The surface covered by this nanobody was largely helical, with an adjoining strand and loops, and it mixed nonpolar and aromatic side chains with acidic ones. It belonged to a TorD/DmsD family molecular chaperone from Deferribacterales. Every structure and binding effect described here was computed, and none was measured.

Target sequence: MDYIKVNVISHILSVFFYDPKDIFADESEELFKEYEEVIRDYGSEYLDVFKNIKNSFYQLDLEELRVDYAKLFVGPFKLLAYPYGSVYLEEEKLLNGITTKEVEKLYLRANLELSDVKNVTADHIAVELEFISYMAHKLSENSNDNESLEILSEFIEKYYRPFASQLSKDIIKNAETEFYKNIGKMLELFTESLSNLDLSKKY

Starting nanobody: QVQLQESGGGLVQPGGSLRLSCAASGTLLYVSSLGWYRQAPGKERELVASITPFSLISYAESVEGRFTISRDNVKNTLYLQMNSLKPEDTAMYYCRDLLTGSWGQGTQVTVSS

Computed backbone of the complex, before any changes:
């Protein structure tokens, strides 16, 4: 298993789900340069979609990105690609559902706790991608850590893949910018690739 | 290239406190996942604490309740506040960028009984 690749791609995807006003200021060139370098080294099959993301960013102004971000992920209008697991996984499609609490329990089993500084729940796509990145890093240092592997496998199978698969389709369908459309494509590719990392099914 | 420089180590009595700093350049801490590791003589490096951009935080069981990881995004600096220090905490302490795998040079912490 290529846990270094999973770490790199999951981390980069997480950052792309931040509010663009928080990360795409004057330092965006350094961010794209750093990420292109690590993708080339560790996840080269993502390089084309990443370059599309980068190129489309420079063809847009920040206001266009912020409008598309708000339409896709925030509201208050139609929820086109609402980035929370409970909205996709539960019949009632509300925040802070039962699956949100189950995700929190998995984080606790992994000795992780989410601070409430960012005002998001544990099942926000960016937080879930950070968790995958962290667990992949941990497994890259000790691939014999069976407890971490069980936690990550359960998380991906029950809470991440069903959510992210549908979220990526909603982003691709509804994005107005090539920037967010390609982020949706990158999320789709990454989420599909995790089926090859389903190590618990091999027993 | 990511460069990490630790400081704040030293000699301290059991029960004392130290605050370690890790100054970063070539990366933006507000989008970085970072960790403090330590290596005691004759032992392997172990993760002590970690923090992600959304503040998913972990601690090793041996330091939970005594150590606090934090960061200052304005100063681009990672911190480890170490309280109630024990002789078992004696080690070289390293900060690490968990994406790139980059290590700092380390700072020595010695807890002398």
């Amino acid at each position: 298993m290529d846990y270094i690749k999973v770490n790199v791609i999951s981390h980069i995807l997480s950052v792309f789900f931040y509010d663009p006003k928080d990360i795409f200021a004057d330092e965006s060139e350094e961010l794209f340069k750093e990420y292109e370098e690590v993708i080339r080294d560790y996840g080269s099959e993502y390089l084309d979609v990443f370059k599309n993301i980068k190129n489309s960013f420079y063809q847009l102004d920040l206001e266009e990105l912020r409008v598309d971000y708000a339409k896709l992920f925030v509201g208050p209008f139609k929820l086109l690609a609402y980035p929370y697991g409970s909205v996709y996984l539960e019949e009632e499609k509300l925040l802070n559902g039962i699956t949100t609490k189950e995700v929190e329990k998995l984080y606790l089993r992994a000795n992780l706790e989410l601070s409430d500084v960012k005002n998001v729940t544990a099942d926000h796509i960016a937080v879930e991608l950070e968790f995958i990145s962290y667990m992949a890093h941990k497994l890259s240092e000790n691939s014999n850590d069976n407890e971490s592997l069980e936690i990550l496998s359960e998380f991906i199978e029950k809470y991440y893949r069903p959510f992210a698969s549908q979220l990526s389709k909603d982003i691709i369908k509804n994005a107005e910018t090539e920037f967010y459309k390609n982020i949706g494509k990158m999320l789709e590719l990454f989420t599909e690739s995790l089926s090859n990392l389903d190590l618990s099914k091999k027993y | 290239q990511v460069q990490l420089q630790e400081s704040g180590g030293g000699l301290v009595q059991p029960g004392g406190s130290l605050r370690l700093s890790c100054a970063a350049s070539g990366t933006l801490l507000y989008v970085s996942s970072l960790g403090w590791y330590r290596q005691a003589p004759g032992k392997e490096r172990e993760l002590v604490a970690s923090i992600t951009p959304f503040s998913l935080i972990s601690y090793a069981e041996s330091v939970e309740g005594r150590f606090t990881i934090s960061r200052d995004n304005v100063k681009n600096t990672l911190y480890l506040q170490m309280n109630s220090l024990k002789p078992e905490d004696t080690a070289m302490y390293y900060c690490r960028d968990l994406l790139t795998g980059s290590w700092g040079q380390g700072t020595q912490v010695t807890v002398s009984s």

Residues are numbered sequentially along each chain, without an antibody numbering scheme. In the starting model, the binder's CDR1 lay against target H11, V15, Y18, I23 and E27. CDR2 paired its backbone with target E113 and S115 and placed side chains around target E130, while CDR3 reached target N7, H11, H137 and E141. Each round altered the working design, the best sequence up to that point.

## Round 1: position 33

Relative to the working design, S33->N in CDR1 was predicted not to alter the association with the target. Serine had only grazed target H11, whereas the longer asparagine hydrogen-bonded to target S133. Binder P53 meanwhile lost its packing on target E130. The new bond brought no net gain, and the substitution was not kept.

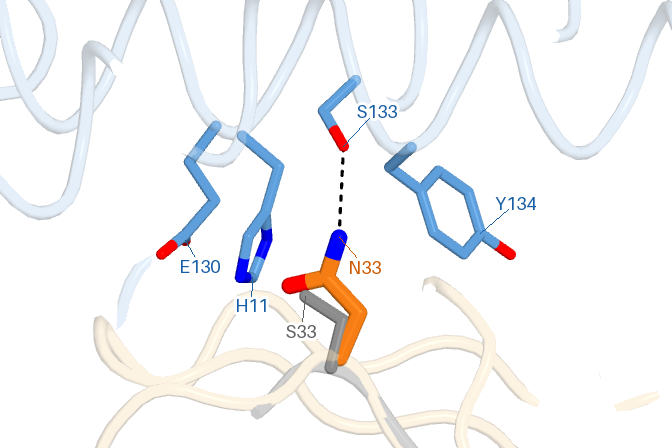
S33->N near target H11, E130, S133 and Y134, with the old side chain gray, the new one orange and target residues blue. Dashes in these pictures mark polar contacts in a single prediction; a bond that most other predictions lack is treated as absent in the text.

## Round 2: positions 30 and 50

Y30->L in CDR1 with S50->L in CDR2 was expected to leave affinity intact. L30 retained the tyrosine's contact with target I23 but not with D22, and L50 packed on target Y134, which serine had scarcely reached. Binder Y37 lost its hydrogen bonds to target H137 and E141. Gains and losses may have cancelled, and the pair was set aside.

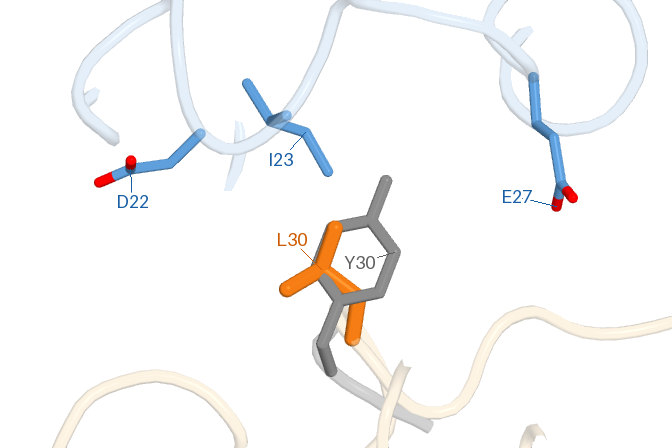
Y30->L beside target D22, I23 and E27.

## Round 3: positions 26 and 54

With G26->F in CDR1 and F54->N in CDR2, the binder was predicted to track the working design closely. F26 gained packing on target E34. N54 gave up the ring's contacts with target K118, V120 and A126, but hydrogen-bonded to target Y18 and E130, perhaps in compensation. Neither substitution was retained.

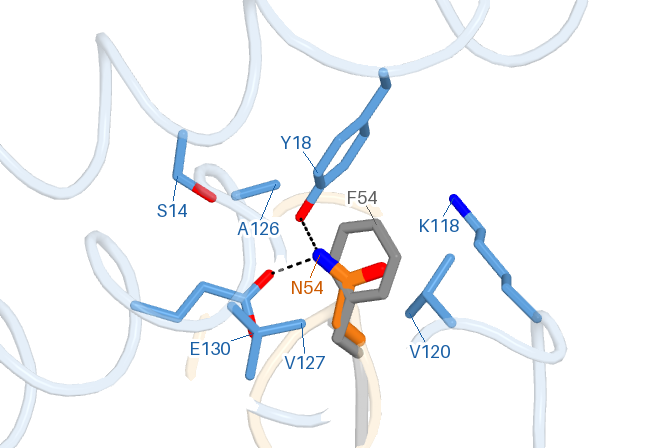
F54->N among target Y18, K118, V120, A126, V127 and E130.

## Round 4: positions 30 and 57

Y30->N in CDR1 and I57->R in CDR2 together left the modelled association essentially unchanged. N30 exchanged packing on target D22 and I23 for a hydrogen bond to the D22 backbone. R57 preserved the backbone pairing with target E113 but formed no salt bridge, despite their opposite charges. The working design stood.

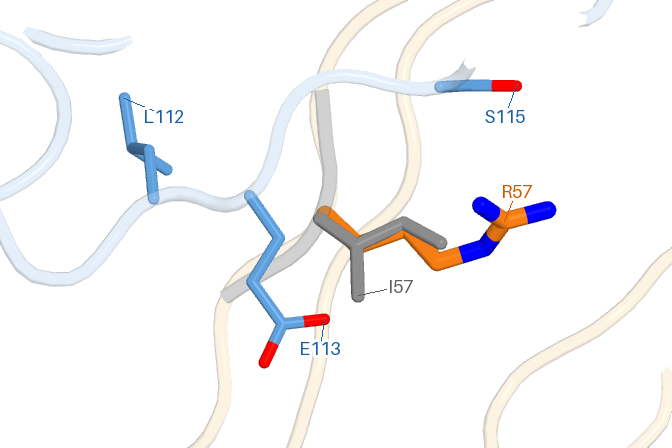
I57->R alongside target L112, E113 and S115.

## Round 5: position 54

F54->Q in CDR2 was expected to preserve affinity. Glutamine lost target K118 and V120, yet still packed on target Y18, A126, V127 and E130 and kept the backbone hydrogen bond to E130. An aromatic ring therefore seemed dispensable here. The substitution was not adopted.

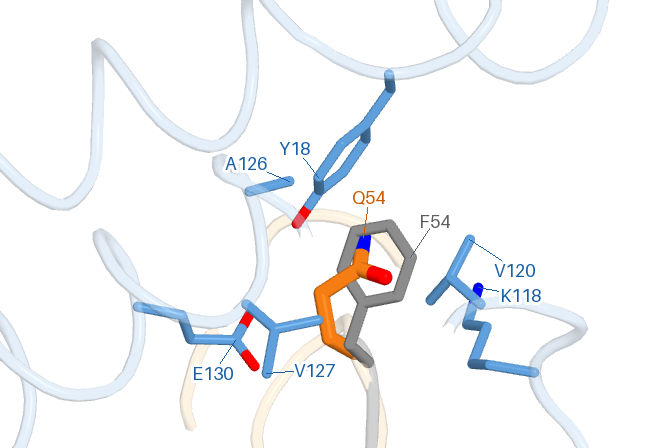
F54->Q amid target Y18, K118, V120, A126, V127 and E130.

## Round 6: position 99

Carrying L99->N in CDR3, the binder was predicted to outbind the working design. Leucine had packed on target V8, H11 and Y35. Asparagine stayed against H11 and hydrogen-bonded to target N7, H11 and S133. An amide can both donate and accept hydrogen bonds, which probably suited this polar cluster better than a hydrocarbon did. N99 entered the working design.

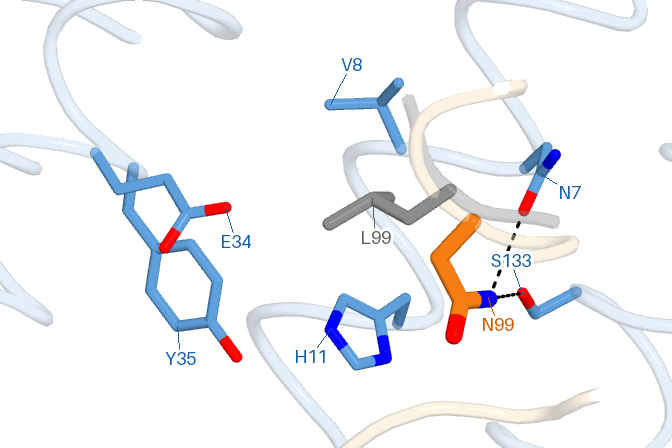
L99->N near target N7, V8, H11, Y35 and S133.

## Round 7: position 57

Relative to the new working design, I57->V in CDR2 weakened the computed association. Valine kept the backbone pairing with target E113 and added packing on it, while binder S58 gained hydrogen bonds to target N111. These contacts did not explain the decline. I57 was retained.

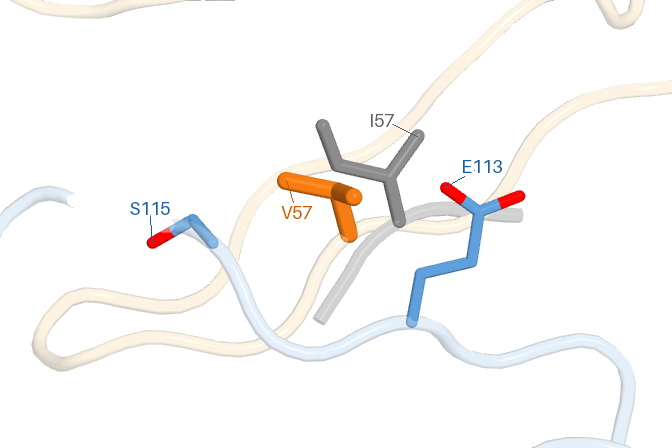
I57->V beside target E113 and S115.

## Round 8: position 53

P53->T in CDR2 was expected to leave affinity about where it was. Proline had only brushed target Y18, K118 and E130, and threonine was similarly peripheral to target H11 and E130. Binder T52 gained packing on target Y134, while binder F54 lost target A126 and V127. Proline stayed.

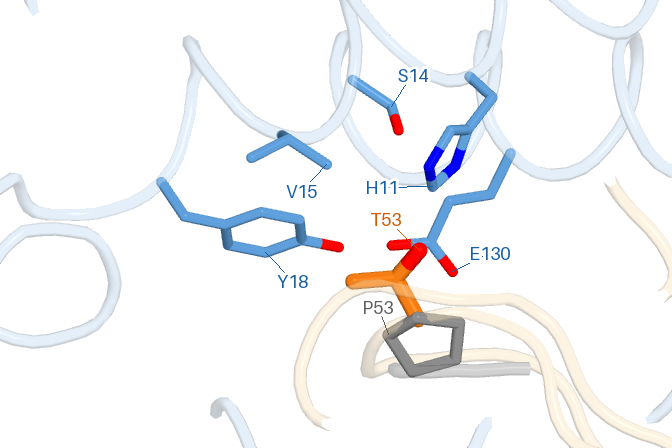
P53->T near target H11, S14, V15, Y18 and E130.

## Round 9: position 99

With N99->F in CDR3, the binder was predicted to underperform the working design. The hydrogen bonds to target N7, H11 and S133 disappeared, and phenylalanine found no stable contact in their place. Together with the earlier leucine, this suggested that the site preferred a compact polar group to hydrophobic bulk. N99 remained.

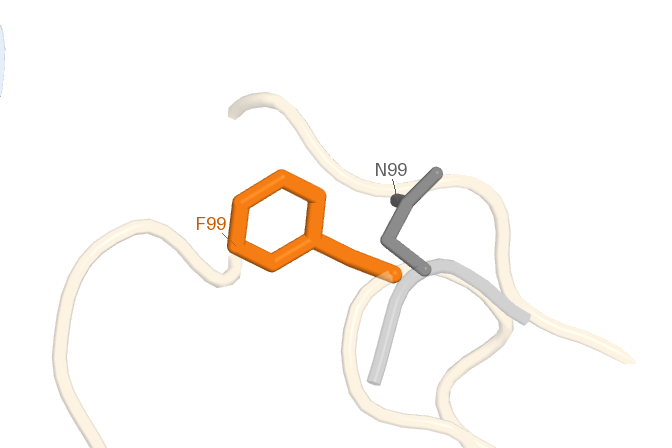
N99->F, with the old binder laid onto the new pose and no target residue close enough to be drawn.

## Round 10: positions 54 and 58

F54->R and S58->G, both in CDR2, strengthened the predicted association relative to the working design. Arginine preserved packing on target Y18, A126, V127 and E130, and added a salt bridge to E130 and a hydrogen bond to the target S14 backbone. Glycine surrendered the serine's packing on target N111 and hydrogen bond to target Y134. A long side chain with a positive tip plausibly suited this partly nonpolar, partly acidic site, although neither substitution was tested alone. Both were carried forward.

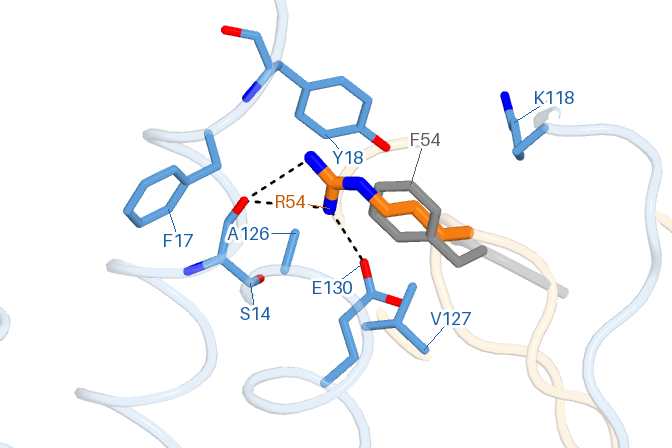
F54->R among target S14, Y18, A126, V127 and E130.

## Round 11: positions 54 and 56

R54->S with L56->A, both in CDR2, was expected to lower affinity. Serine still hydrogen-bonded to target E130 but lost the salt bridge and the arginine's packing. Alanine touched target L112 and L114 but could not reach target Y107 and F131 as leucine had. Either truncation could have caused the decline, and both were discarded.

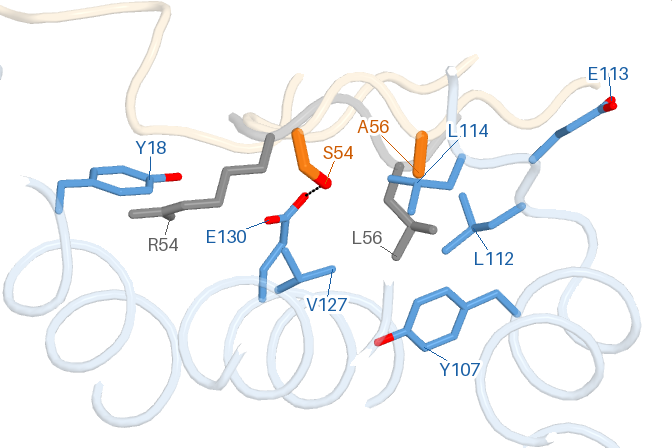
R54->S and L56->A near target Y18, Y107, L112, L114 and E130.

## Round 12: positions 28 and 30

With L28->F and Y30->F in CDR1, the binder was predicted to stay level with the working design. Position 28 shifted its packing from target E27 to target E30 and L31. F30 remained on target I23 but lost a backbone hydrogen bond to target Y18. This part of the loop appeared tolerant, and the pair was not kept.

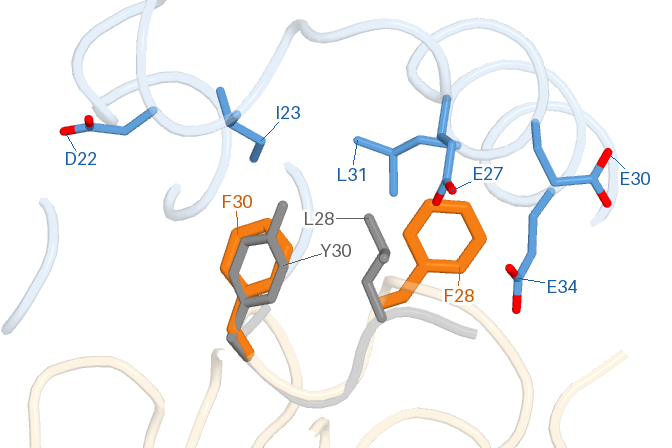
L28->F and Y30->F beside target I23, E27, E30 and L31.

## Round 13: positions 31 and 56

V31->H in CDR1 and L56->N in CDR2 greatly weakened the predicted association. Valine had packed on target V15 and I23, and leucine on target Y107, L114 and F131. The variant could not be placed reliably on the target, so its contacts were unknown. Polar groups may have suited these nonpolar patches poorly, and the pair was rejected.

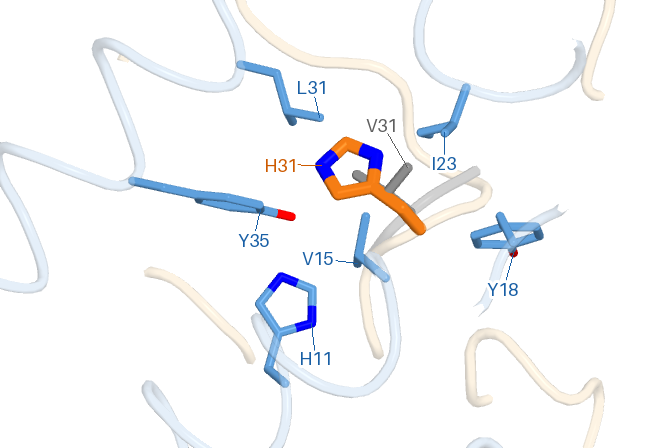
V31->H near target V15, Y18 and I23, with the variant laid onto the earlier design's pose.

## Round 14: positions 52, 56 and 98

T52->P and L56->S in CDR2, with L98->R in CDR3, were expected to lower affinity sharply. Threonine had hydrogen-bonded to target E130, L56 had occupied its nonpolar patch, and L98 had packed on target Y134 and H137. Again the model gave no dependable binding geometry. Each replacement changed the chemistry of an established contact, so none could be singled out, and none was kept.

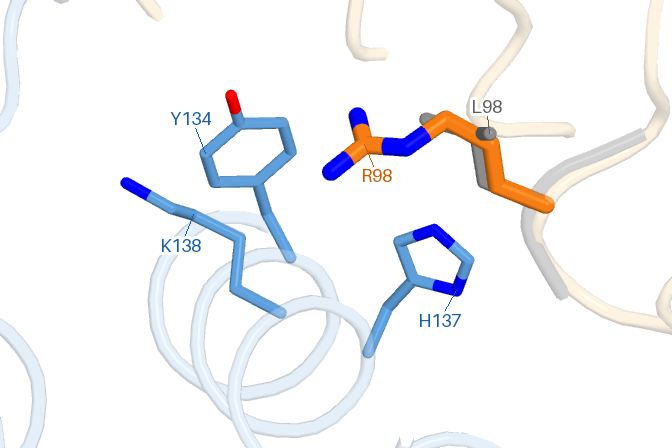
L98->R near target Y134, H137 and K138, with the variant laid onto the earlier design's pose.

## Round 15: positions 27, 31 and 50

With T27->N and V31->L in CDR1 and S50->G in CDR2, the binder was predicted to outperform the working design. N27 packed on target E27, whereas threonine had only skimmed target E34. Binder L31 kept target V15 and exchanged I23 for Y18. G50 gave up the serine's hydrogen bond and packing with target Y134. Binder L28 also gained target E30 and L31, so a closer CDR1 fit may have helped. All three were adopted, their separate contributions unknown.

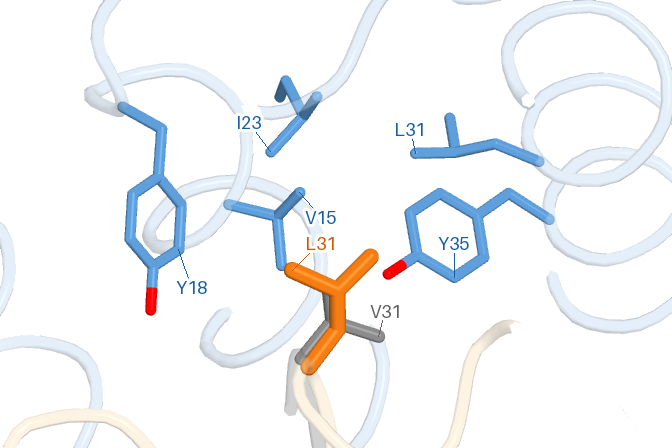
V31->L among target V15, Y18, I23, L31 and Y35.

## Round 16: positions 52 and 54

Relative to the working design, T52->V and R54->F in CDR2 severely weakened the computed association. Valine kept the threonine's packing on target E130 and Y134 but lacked a hydroxyl to bond with E130. F54 lay against target Y18, I23 and K118, without the arginine's salt bridge or backbone bond to E130. Depriving that carboxylate of both polar partners was a likely cause, and the pair was dropped.

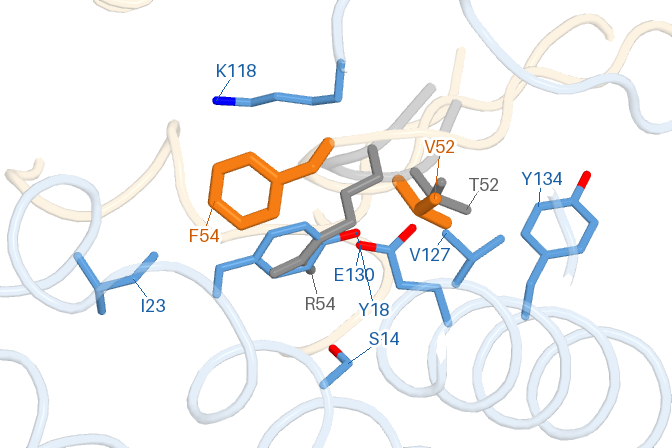
T52->V and R54->F near target Y18, I23, K118, E130 and Y134.

## Round 17: position 98

L98->G in CDR3 was expected to reduce affinity substantially. Leucine had packed on target Y134 and H137 while its backbone hydrogen-bonded to target N7 and H137. Glycine made only glancing contact, and binder R54 also lost target S14 and A126. The leucine side chain probably helped hold the loop in position as well as covering the rings. L98 was retained.

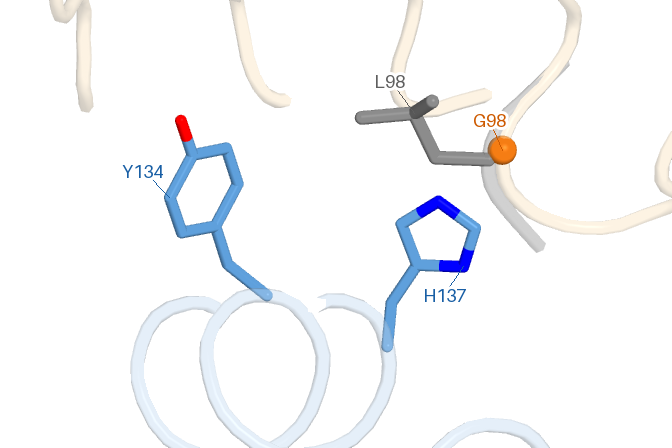
L98->G beside target Y134 and H137.

## What the predictions favored

The best design emerged in round 15 and carried T27->N, V31->L, S50->G, F54->R, S58->G and L99->N. It was predicted to bind far better than the starting nanobody, with a confidently modelled interface.

Final nanobody: QVQLQESGGGLVQPGGSLRLSCAASGNLLYLSSLGWYRQAPGKERELVAGITPRSLIGYAESVEGRFTISRDNVKNTLYLQMNSLKPEDTAMYYCRDLNTGSWGQGTQVTVSS

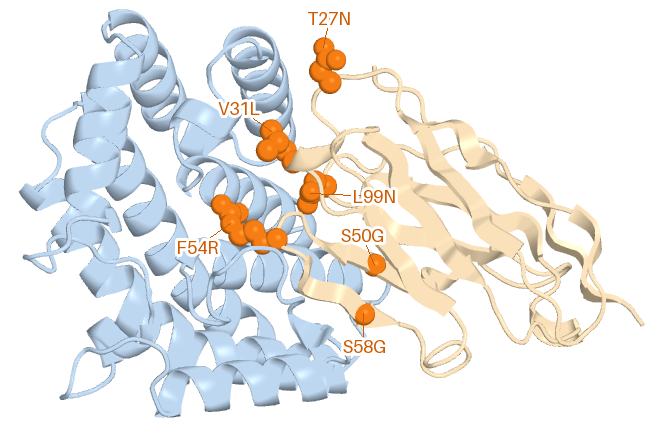
The final complex, with the target pale blue, the binder pale orange and side chains that differ from the start as orange spheres.

The clearest predicted preferences, each isolated by single substitutions, lay in CDR3: leucine at binder position 98 against target Y134 and H137, and asparagine at 99 among target N7, H11 and S133. Combined substitutions also favored polar partners for target E130, supplied by binder T52 and R54, and leucines at binder positions 56 and 31, against target Y107, L114 and F131 and target V15 and Y18, respectively. Backbone pairing by binder S55 and I57, and the salt bridge from binder R96 to target E141, were present in both the starting and final models.

Binder positions 28, 30, 33 and 53 tolerated the replacements tried, and glycine was accommodated at 50 and 58. The predictions argued against glycine at 98, hydrophobic bulk at 99 and valine at 57. Less directly, they disfavored small or polar residues at 56, histidine at 31, and nonpolar residues at both 52 and 54 facing the target's E130.